Engineer: The target is a DUF2922 domain-containing protein from Eubacteriales: MVEKSLVMGFENELGKKVNVSVKDVIDEVTSDKANEIMDLIVSKKVFKTDGGFLVKKVSCGIVTKETTEISIR

The starting nanobody, numbered sequentially along its chain, is: QLQLVESGGGLVQPGGSLRLSCEASGFVSGIILTYWYRQAPGKQRELVAFITSDGRIEYADSVKGRFTISRDNAKNTVYLQMNSLRPEDTAIYYCVTISRASGSYYAYWGKGTPVTVSS

A model of the two together, with the target as the first chain:
Amino acid sequence: MVEKSLVMGFENELGKKVNVSVKDVIDEVTSDKANEIMDLIVSKKVFKTDGGFLVKKVSCGIVTKETTEISIR
Amino acid sequence: QLQLVESGGGLVQPGGSLRLSCEASGFVSGIILTYWYRQAPGKQRELVAFITSDGRIEYADSVKGRFTISRDNAKNTVYLQMNSLRPEDTAIYYCVTISRASGSYYAYWGKGTPVTVSS
Repeated sequence: MVEKSLVMGFENELGKKVNVSVKDVIDEVTSDKANEIMDLIVSKKVFKTDGGFLVKKVSCGIVTKETTEISIR
Repeated sequence: QLQLVESGGGLVQPGGSLRLSCEASGFVSGIILTYWYRQAPGKQRELVAFITSDGRIEYADSVKGRFTISRDNAKNTVYLQMNSLRPEDTAIYYCVTISRASGSYYAYWGKGTPVTVSS
């Protein structure tokens, strides 16, 4: 089974990395769409983490999880 | 799997009103904010408004005084009341909800609801 998640990485005001994830992405996410969403999150200071607002885009990627079941006897 | 369902879009004449709804299908604990953005064909996405769980509300300058965002926590629904609509408000409107669970942040979004403002 293959599951894909979009993981958007940010840095908060204390310099700590914070991820915001979109589970189970079905359609391919374009770089433009991801960047626009991340830009909105940083530029509008839409929420505060324990270490302050998200102030910097750090990373963005699709994480693919593949689970191959191993039989148990 | 959680999905957000936007509704309330349609065709309206300039000066008219529409009320958009963003309803979570299922239960999402730890909601910290919901926002609306819109995208017209060939244009970049534009933030329209957001509301946080503690009640902070902000609007894009282009919609201030015309649009109102509100929340009904009992229904897990966020509304966008759009008054005095203009042709430049024509776009597909999307809502996004961000939640925090077990120390992690998650975003959810729907397929959008189209709004056309034309005579």

Analyst: Every structure and outcome here is predicted, and none comes from measurement.

Engineer: Would the binder variant Ile32→Phe/Leu33→Arg/Tyr105→Met bind less well than the starting design?

Analyst: Yes, far less well, by prediction. In CDR1, Ile32 and Leu33 rest against target Phe47, and Leu33 also meets Val46. Tyr105 in CDR3 covers target Val18, Val20, Phe47 and Thr49. The variant has no reliable pose, perhaps because it puts a charge on this largely nonpolar patch while removing the tyrosine ring.

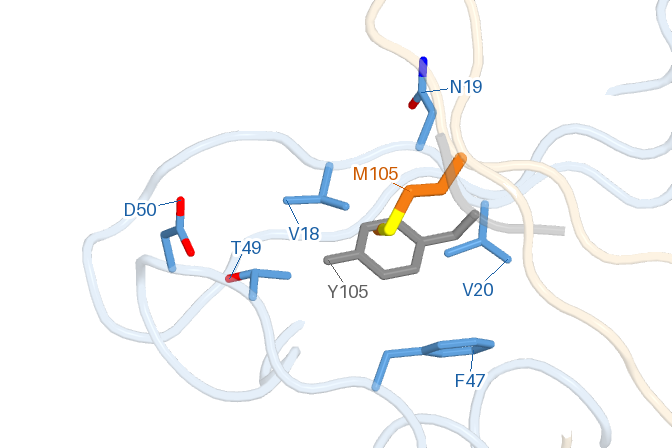
Tyr105→Met near target Val18, Val20 and Phe47, with the old side chain gray, the new one orange and target residues blue. Here and below, any dashes link polar atoms that lie close in one sampled model; only those that persist from model to model count as bonds in the text.

Engineer: How would you categorise Phe50→Trp/Ala107→Val: affinity-enhancing, affinity-reducing or affinity-neutral?

Analyst: Affinity-reducing, as modelled. Phe50 in CDR2 sits against target Val46, whereas tryptophan only grazes Lys44, Lys45 and Val46. Val107 in CDR3 keeps the backbone hydrogen bond to target Ser21 and adds contact with Val22. However, binder Arg45, Arg56 and Arg100 lose their respective contacts with target Lys33, Lys45 and Asp50, suggesting that the added bulk shifts the binder.

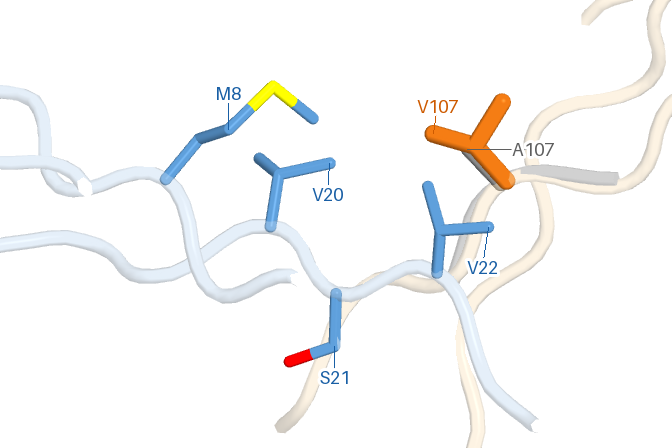
Ala107→Val beside target Ser21 and Val22.

Engineer: Is binding gained or reduced with Tyr35→Arg/Arg56→Tyr?

Analyst: Predicted binding is greatly reduced. Tyr35 in CDR1 only brushes target Ile37, while Arg56 in CDR2 hydrogen-bonds to the backbone of target Lys45. Tyrosine may be unable to reproduce that bond, but the variant's placement is too uncertain to tell.

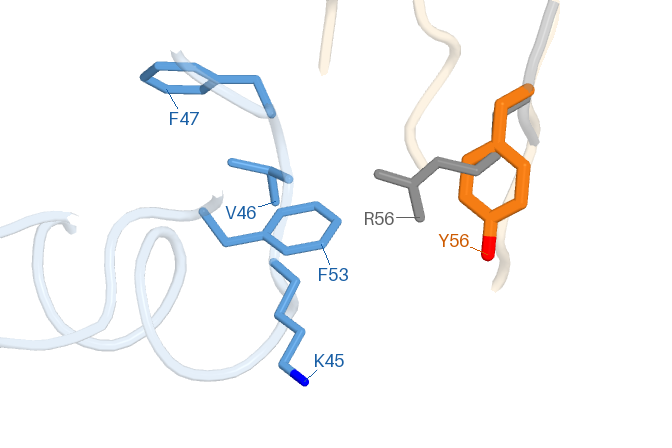
Arg56→Tyr, overlaid on the earlier design's pose, near target Lys45 and Val46.

Engineer: Would Tyr35→Met/Tyr105→Trp/Ala107→Val weaken binding?

Analyst: Yes, severely, according to the prediction. Binder residues 105 and 107 normally pair backbone to backbone with Ser21 on a target strand. Larger side chains might disturb that pairing, although no dependable complex emerges and the change at 35 could also matter.

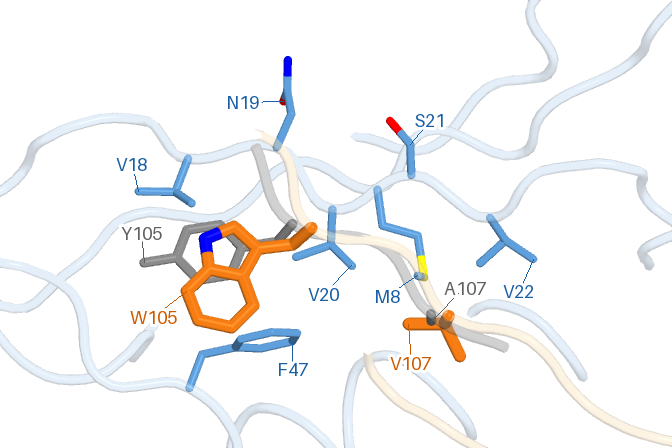
Tyr105→Trp/Ala107→Val along target Val20, Ser21 and Val22.

Engineer: Where does Tyr35→Gly/Arg56→Phe fall: enhancing, reducing or neutral?

Analyst: It strongly reduces computed affinity, leaving no trustworthy pose. Phenylalanine's side chain cannot donate arginine's hydrogen bond to target Lys45, and glycine removes the ring near target Ile37. Either loss could be responsible.

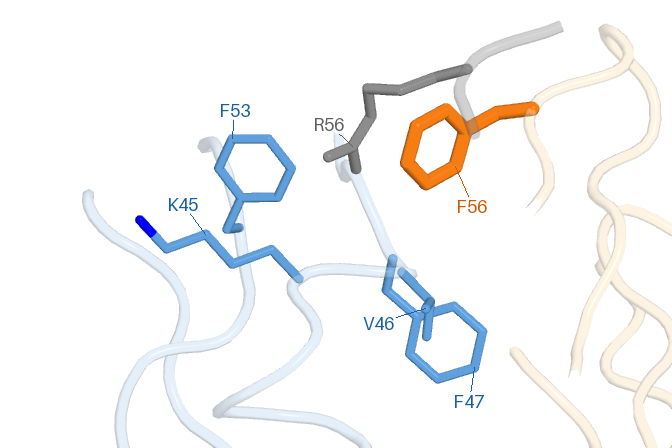
Arg56→Phe near target Lys45, Val46 and Phe47.

Engineer: Does Ile32→Val/Thr52→Leu/Ala101→Glu gain or lose binding?

Analyst: It gains predicted binding and becomes the best design so far. Val32 still meets target Phe47, and Leu52 in CDR2 presses on target Val46, which threonine only skimmed. Residue 101 in CDR3 has no lasting contact before or after.

Elsewhere, binder Phe50 now lies against target Leu40 and Lys44, and binder Glu58 forms a salt bridge with that lysine. These gains may outweigh binder Leu33 leaving target Phe47 and binder Leu47 leaving target Lys44, though no single substitution can take the credit.

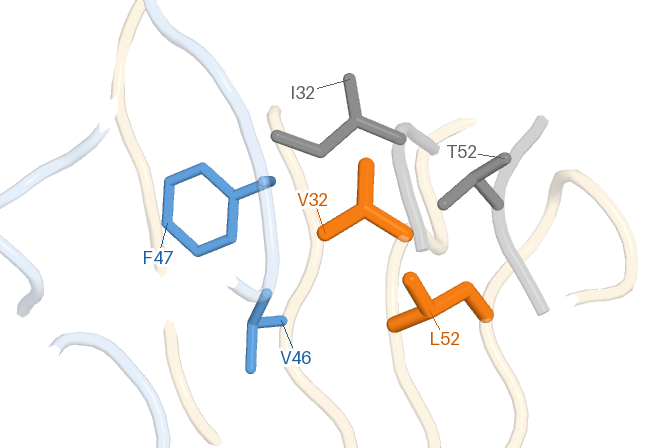
Ile32→Val/Thr52→Leu beside target Val46 and Phe47.

Engineer: With those substitutions carried forward, would Phe50→Trp/Tyr106→Ile bind less well?

Analyst: Yes, it is expected to bind far less well. Trp50 keeps target Lys44 but loses Leu40, while Ile106 in CDR3 keeps target Lys23 but loses Ser21. Binder Tyr35 moves from target Leu40 to Val46, binder Leu47 also leaves Leu40, and binder Arg56 loses its bond to the Lys44 backbone. Tryptophan again seems a poor fit here.

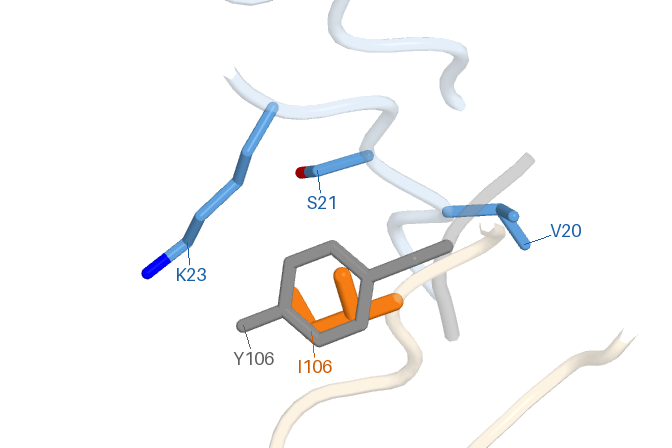
Tyr106→Ile near target Ser21 and Lys23.

Engineer: How does Leu52→Trp/Tyr105→Pro/Tyr106→Phe rate for affinity?

Analyst: Affinity-reducing, in the model. Trp52 trades target Val46 for Lys44. Pro105 retains a backbone bond with target Ser21 but gives up Val18 and Thr49, while Phe106 preserves tyrosine's contacts. Binder Arg100 gains target Phe47, apparently too little to offset the losses, which include binder Arg56's hydrogen bonds and binder Leu33's contact with Val46.

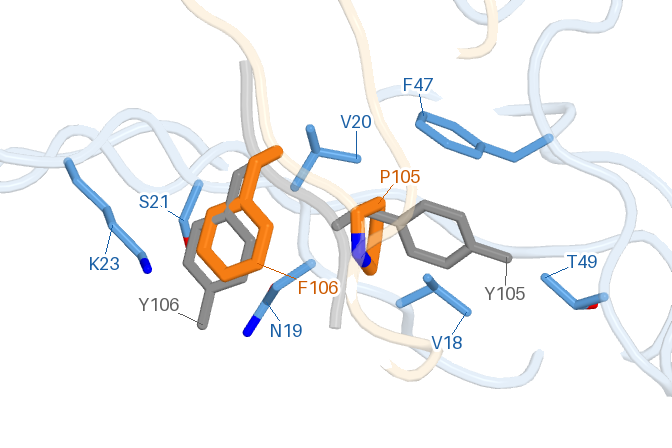
Tyr105→Pro/Tyr106→Phe near target Val20, Ser21, Lys23 and Phe47.

Engineer: Is binding gained or reduced with Leu33→Asp/Arg56→Lys?

Analyst: Sharply reduced, by prediction, with no settled pose. Aspartate puts a charge where Leu33 meets target Val46. Lysine stays positive but lacks arginine's branched hydrogen-bonding group, which may be needed to span the backbone of target Lys44 and Lys45.

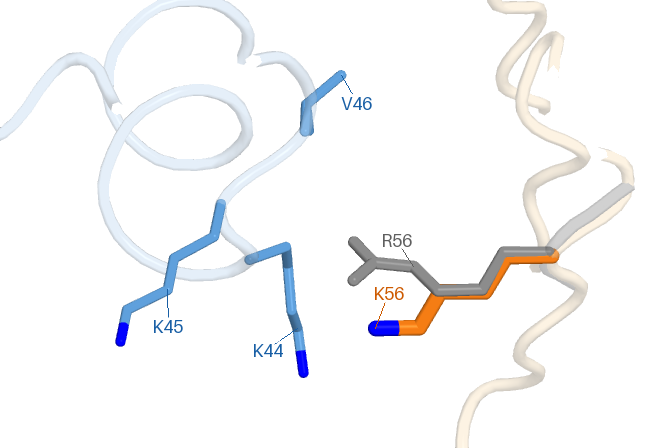
Arg56→Lys, overlaid on the earlier design's pose, near target Lys44 and Lys45.

Engineer: Would Glu58→Asp/Tyr105→His bind less well than the best design so far?

Analyst: Yes, modelled binding is much weaker, and the geometry is uncertain. The shorter aspartate may fall short of Glu58's salt bridge with target Lys44. Histidine, smaller and more polar than tyrosine, probably covers target Val18, Val20 and Phe47 less well.

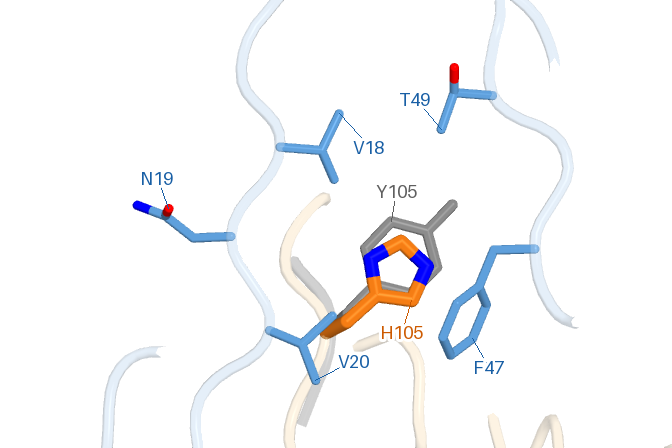
Tyr105→His near target Val18, Val20 and Phe47.

Engineer: Is Val32→Trp/Phe50→Glu/Tyr106→Gln enhancing, reducing or neutral?

Analyst: Strongly reducing for predicted affinity. Tryptophan may crowd target Phe47, glutamate replaces a ring against target Leu40 with a charge, and glutamine offers less surface to target Ser21 and Lys23. Without a credible complex, these remain inferences.

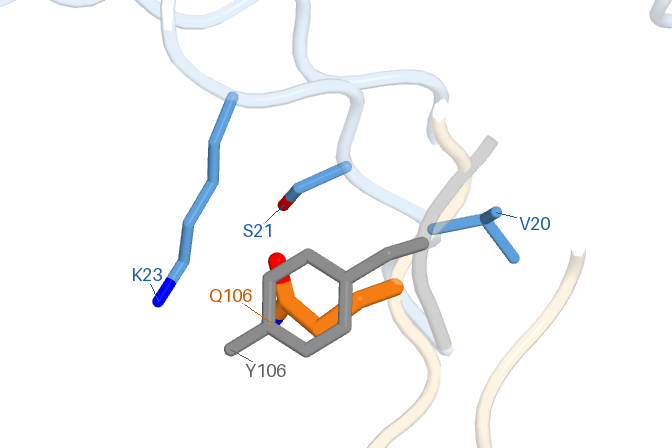
Tyr106→Gln beside target Ser21 and Lys23.

Engineer: Does binding rise or fall with Phe50→Tyr/Arg56→Trp/Tyr106→Ser?

Analyst: Computed binding falls steeply, and the binder cannot be placed reliably. Possible causes are a new hydroxyl near nonpolar target Leu40, loss of arginine's bonds to the target backbone, and a serine too short to lie along target Lys23.

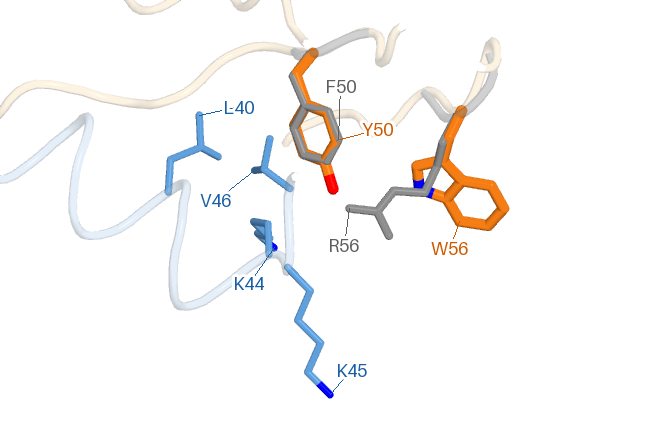
Phe50→Tyr/Arg56→Trp, overlaid on the earlier design's pose, near target Leu40, Lys44 and Lys45.

Engineer: Would Tyr105→Ala/Tyr106→His/Ala107→Tyr be a weaker binder?

Analyst: Yes, it is predicted to be far weaker, with no clear binding mode. This whole stretch runs along the target strand around Ser21. The variant removes the ring that covers target Phe47 and adds one at 107, where there may be little room.

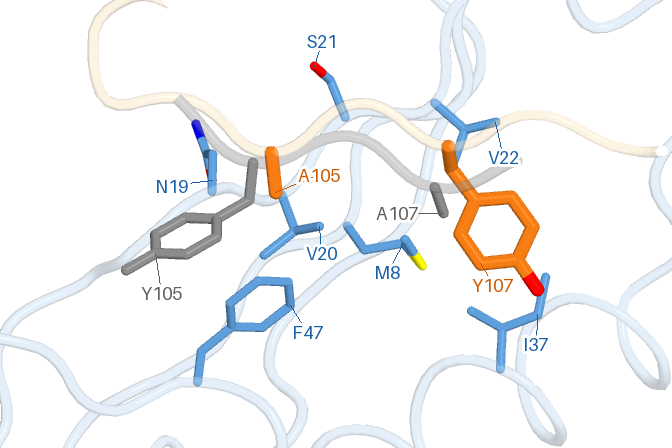
Tyr105→Ala/Ala107→Tyr near target Ser21, Val22, Ile37 and Phe47.

Engineer: Which affinity category fits Leu33→Met/Ala107→Lys?

Analyst: Strongly reducing, as computed, and the pose is unresolved. Methionine remains nonpolar but is shaped differently from the leucine against target Val46. Lysine brings length and charge to a residue paired with target Ser21, which could obstruct close backbone approach.

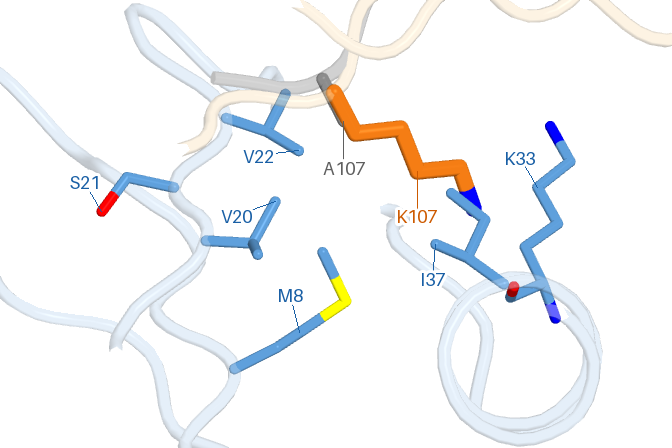
Ala107→Lys, overlaid on the earlier design's pose, near target Ser21, Val22 and Ile37.

Engineer: Is binding gained or reduced with Leu52→Thr/Ser102→Gly?

Analyst: Gained, in the prediction, making this the best design so far. The restored Thr52 contacts target Val46 as leucine did, and residue 102 in CDR3 has no persistent target contact in either form. The contacts do not explain the improvement, though glycine might let the loop settle more easily.

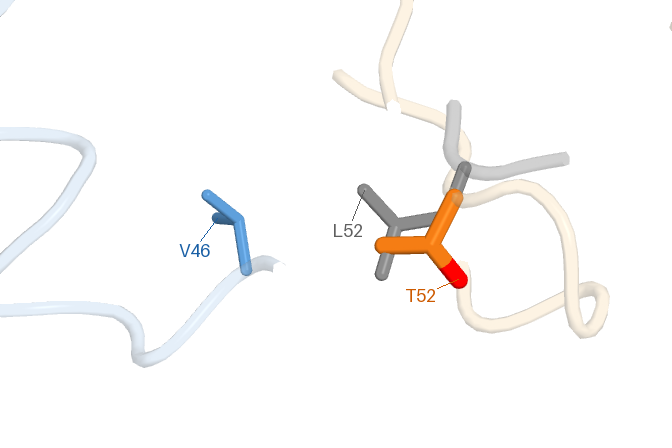
Leu52→Thr beside target Val46.

Engineer: Starting from that design, would Phe50→Met/Thr52→Trp/Ala107→His bind less well?

Analyst: Yes, far less well, as modelled, with no convincing pose. Methionine removes the ring against target Leu40, Lys44 and Val46. Tryptophan and histidine replace small residues beside target Val46 and Ser21 respectively, so crowding is also plausible.

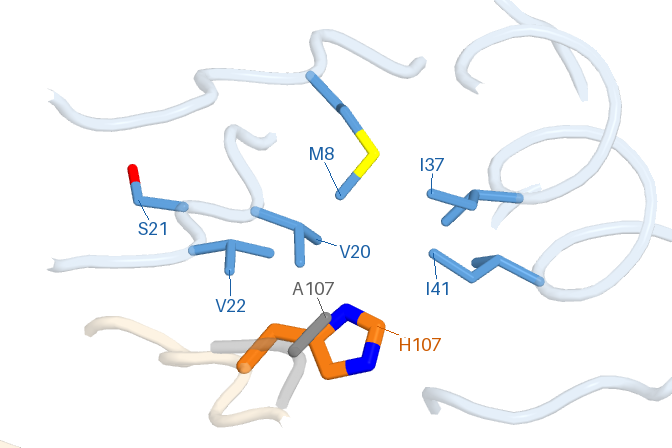
Ala107→His near target Ser21, Val22, Ile37 and Ile41.

Engineer: How would you classify Arg56→Asp/Ile98→Met/Tyr105→Met?

Analyst: As a large loss of expected affinity. Aspartate's side chain cannot donate arginine's hydrogen bonds to target Lys44 and Lys45. Ile98 in CDR3 touches target Ile41 and shares Phe47 with binder Tyr105, and flexible methionines may fit there less snugly. The new contacts cannot be assigned with confidence.

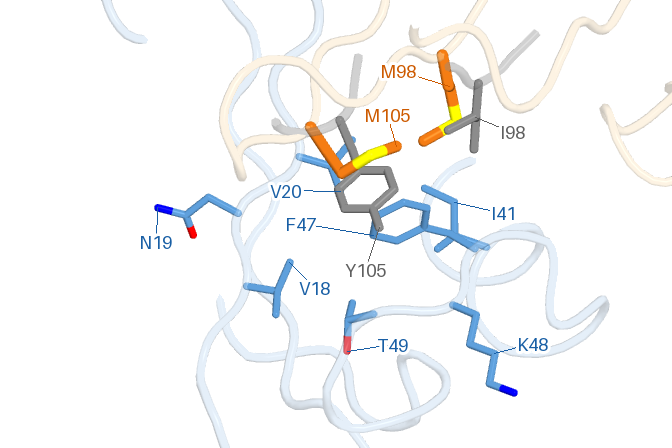
Ile98→Met/Tyr105→Met near target Val20, Ile41 and Phe47.

Engineer: Does Leu33→Asp/Tyr105→Ala gain or lose binding?

Analyst: It loses a great deal of predicted binding and has no well-defined pose. Aspartate is a poor partner for target Val46, and alanine cannot match tyrosine's reach across target Val18, Val20 and Phe47, so lost hydrophobic packing is the likely cause.

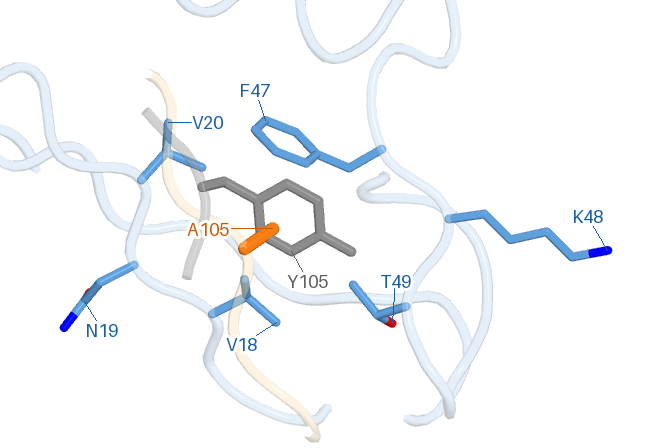
Tyr105→Ala near target Val18, Val20 and Phe47.

Engineer: Which design ranks best overall?

Analyst: The one carrying Ile32→Val/Ala101→Glu/Ser102→Gly, with position 52 back at threonine. It has a confidently modelled interface and is predicted to bind far better than the start.

Its sequence is: QLQLVESGGGLVQPGGSLRLSCEASGFVSGIVLTYWYRQAPGKQRELVAFITSDGRIEYADSVKGRFTISRDNAKNTVYLQMNSLRPEDTAIYYCVTISREGGSYYAYWGKGTPVTVSS

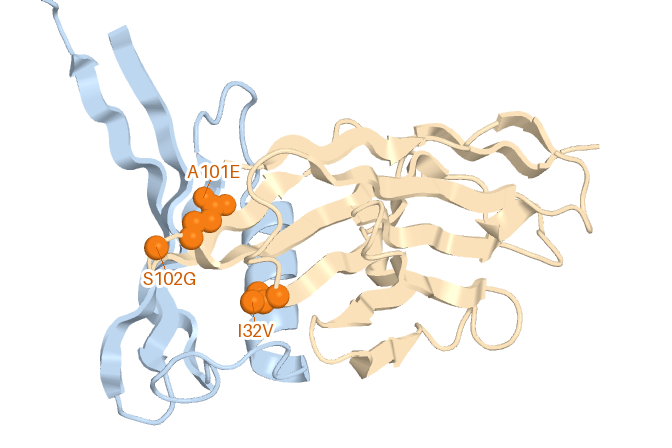
The whole final complex, with the target pale blue, the binder pale orange and side chains that differ from the start as orange spheres.

Engineer: What does this target want from a binder?

Analyst: The predictions favor a CDR3 that pairs with target Ser21 through the backbones of Tyr105 and a small Ala107, with aromatic Tyr106 alongside target Lys23. They also favor hydrophobic cover: binder Val32, Ile98 and Tyr105 on target Phe47; binder Leu33, Phe50 and Thr52 on target Val46; and binder Tyr35, Leu47 and Phe50 on target Leu40. Framework Trp109 covers target Val22, Lys33 and Ile37.

Around that core, the preferred polar links join binder Arg56 to the backbone of target Lys44 and Lys45, binder Glu58 to target Lys44, and binder Arg100 to target Asp50.

The predictions disfavor variants with charge at binder positions 33 or 50, tryptophan at 50 or 52, extra bulk at 107, or replacements for Arg56 or Tyr105. Because the substitutions always come in groups, these are trends across variants rather than isolated effects.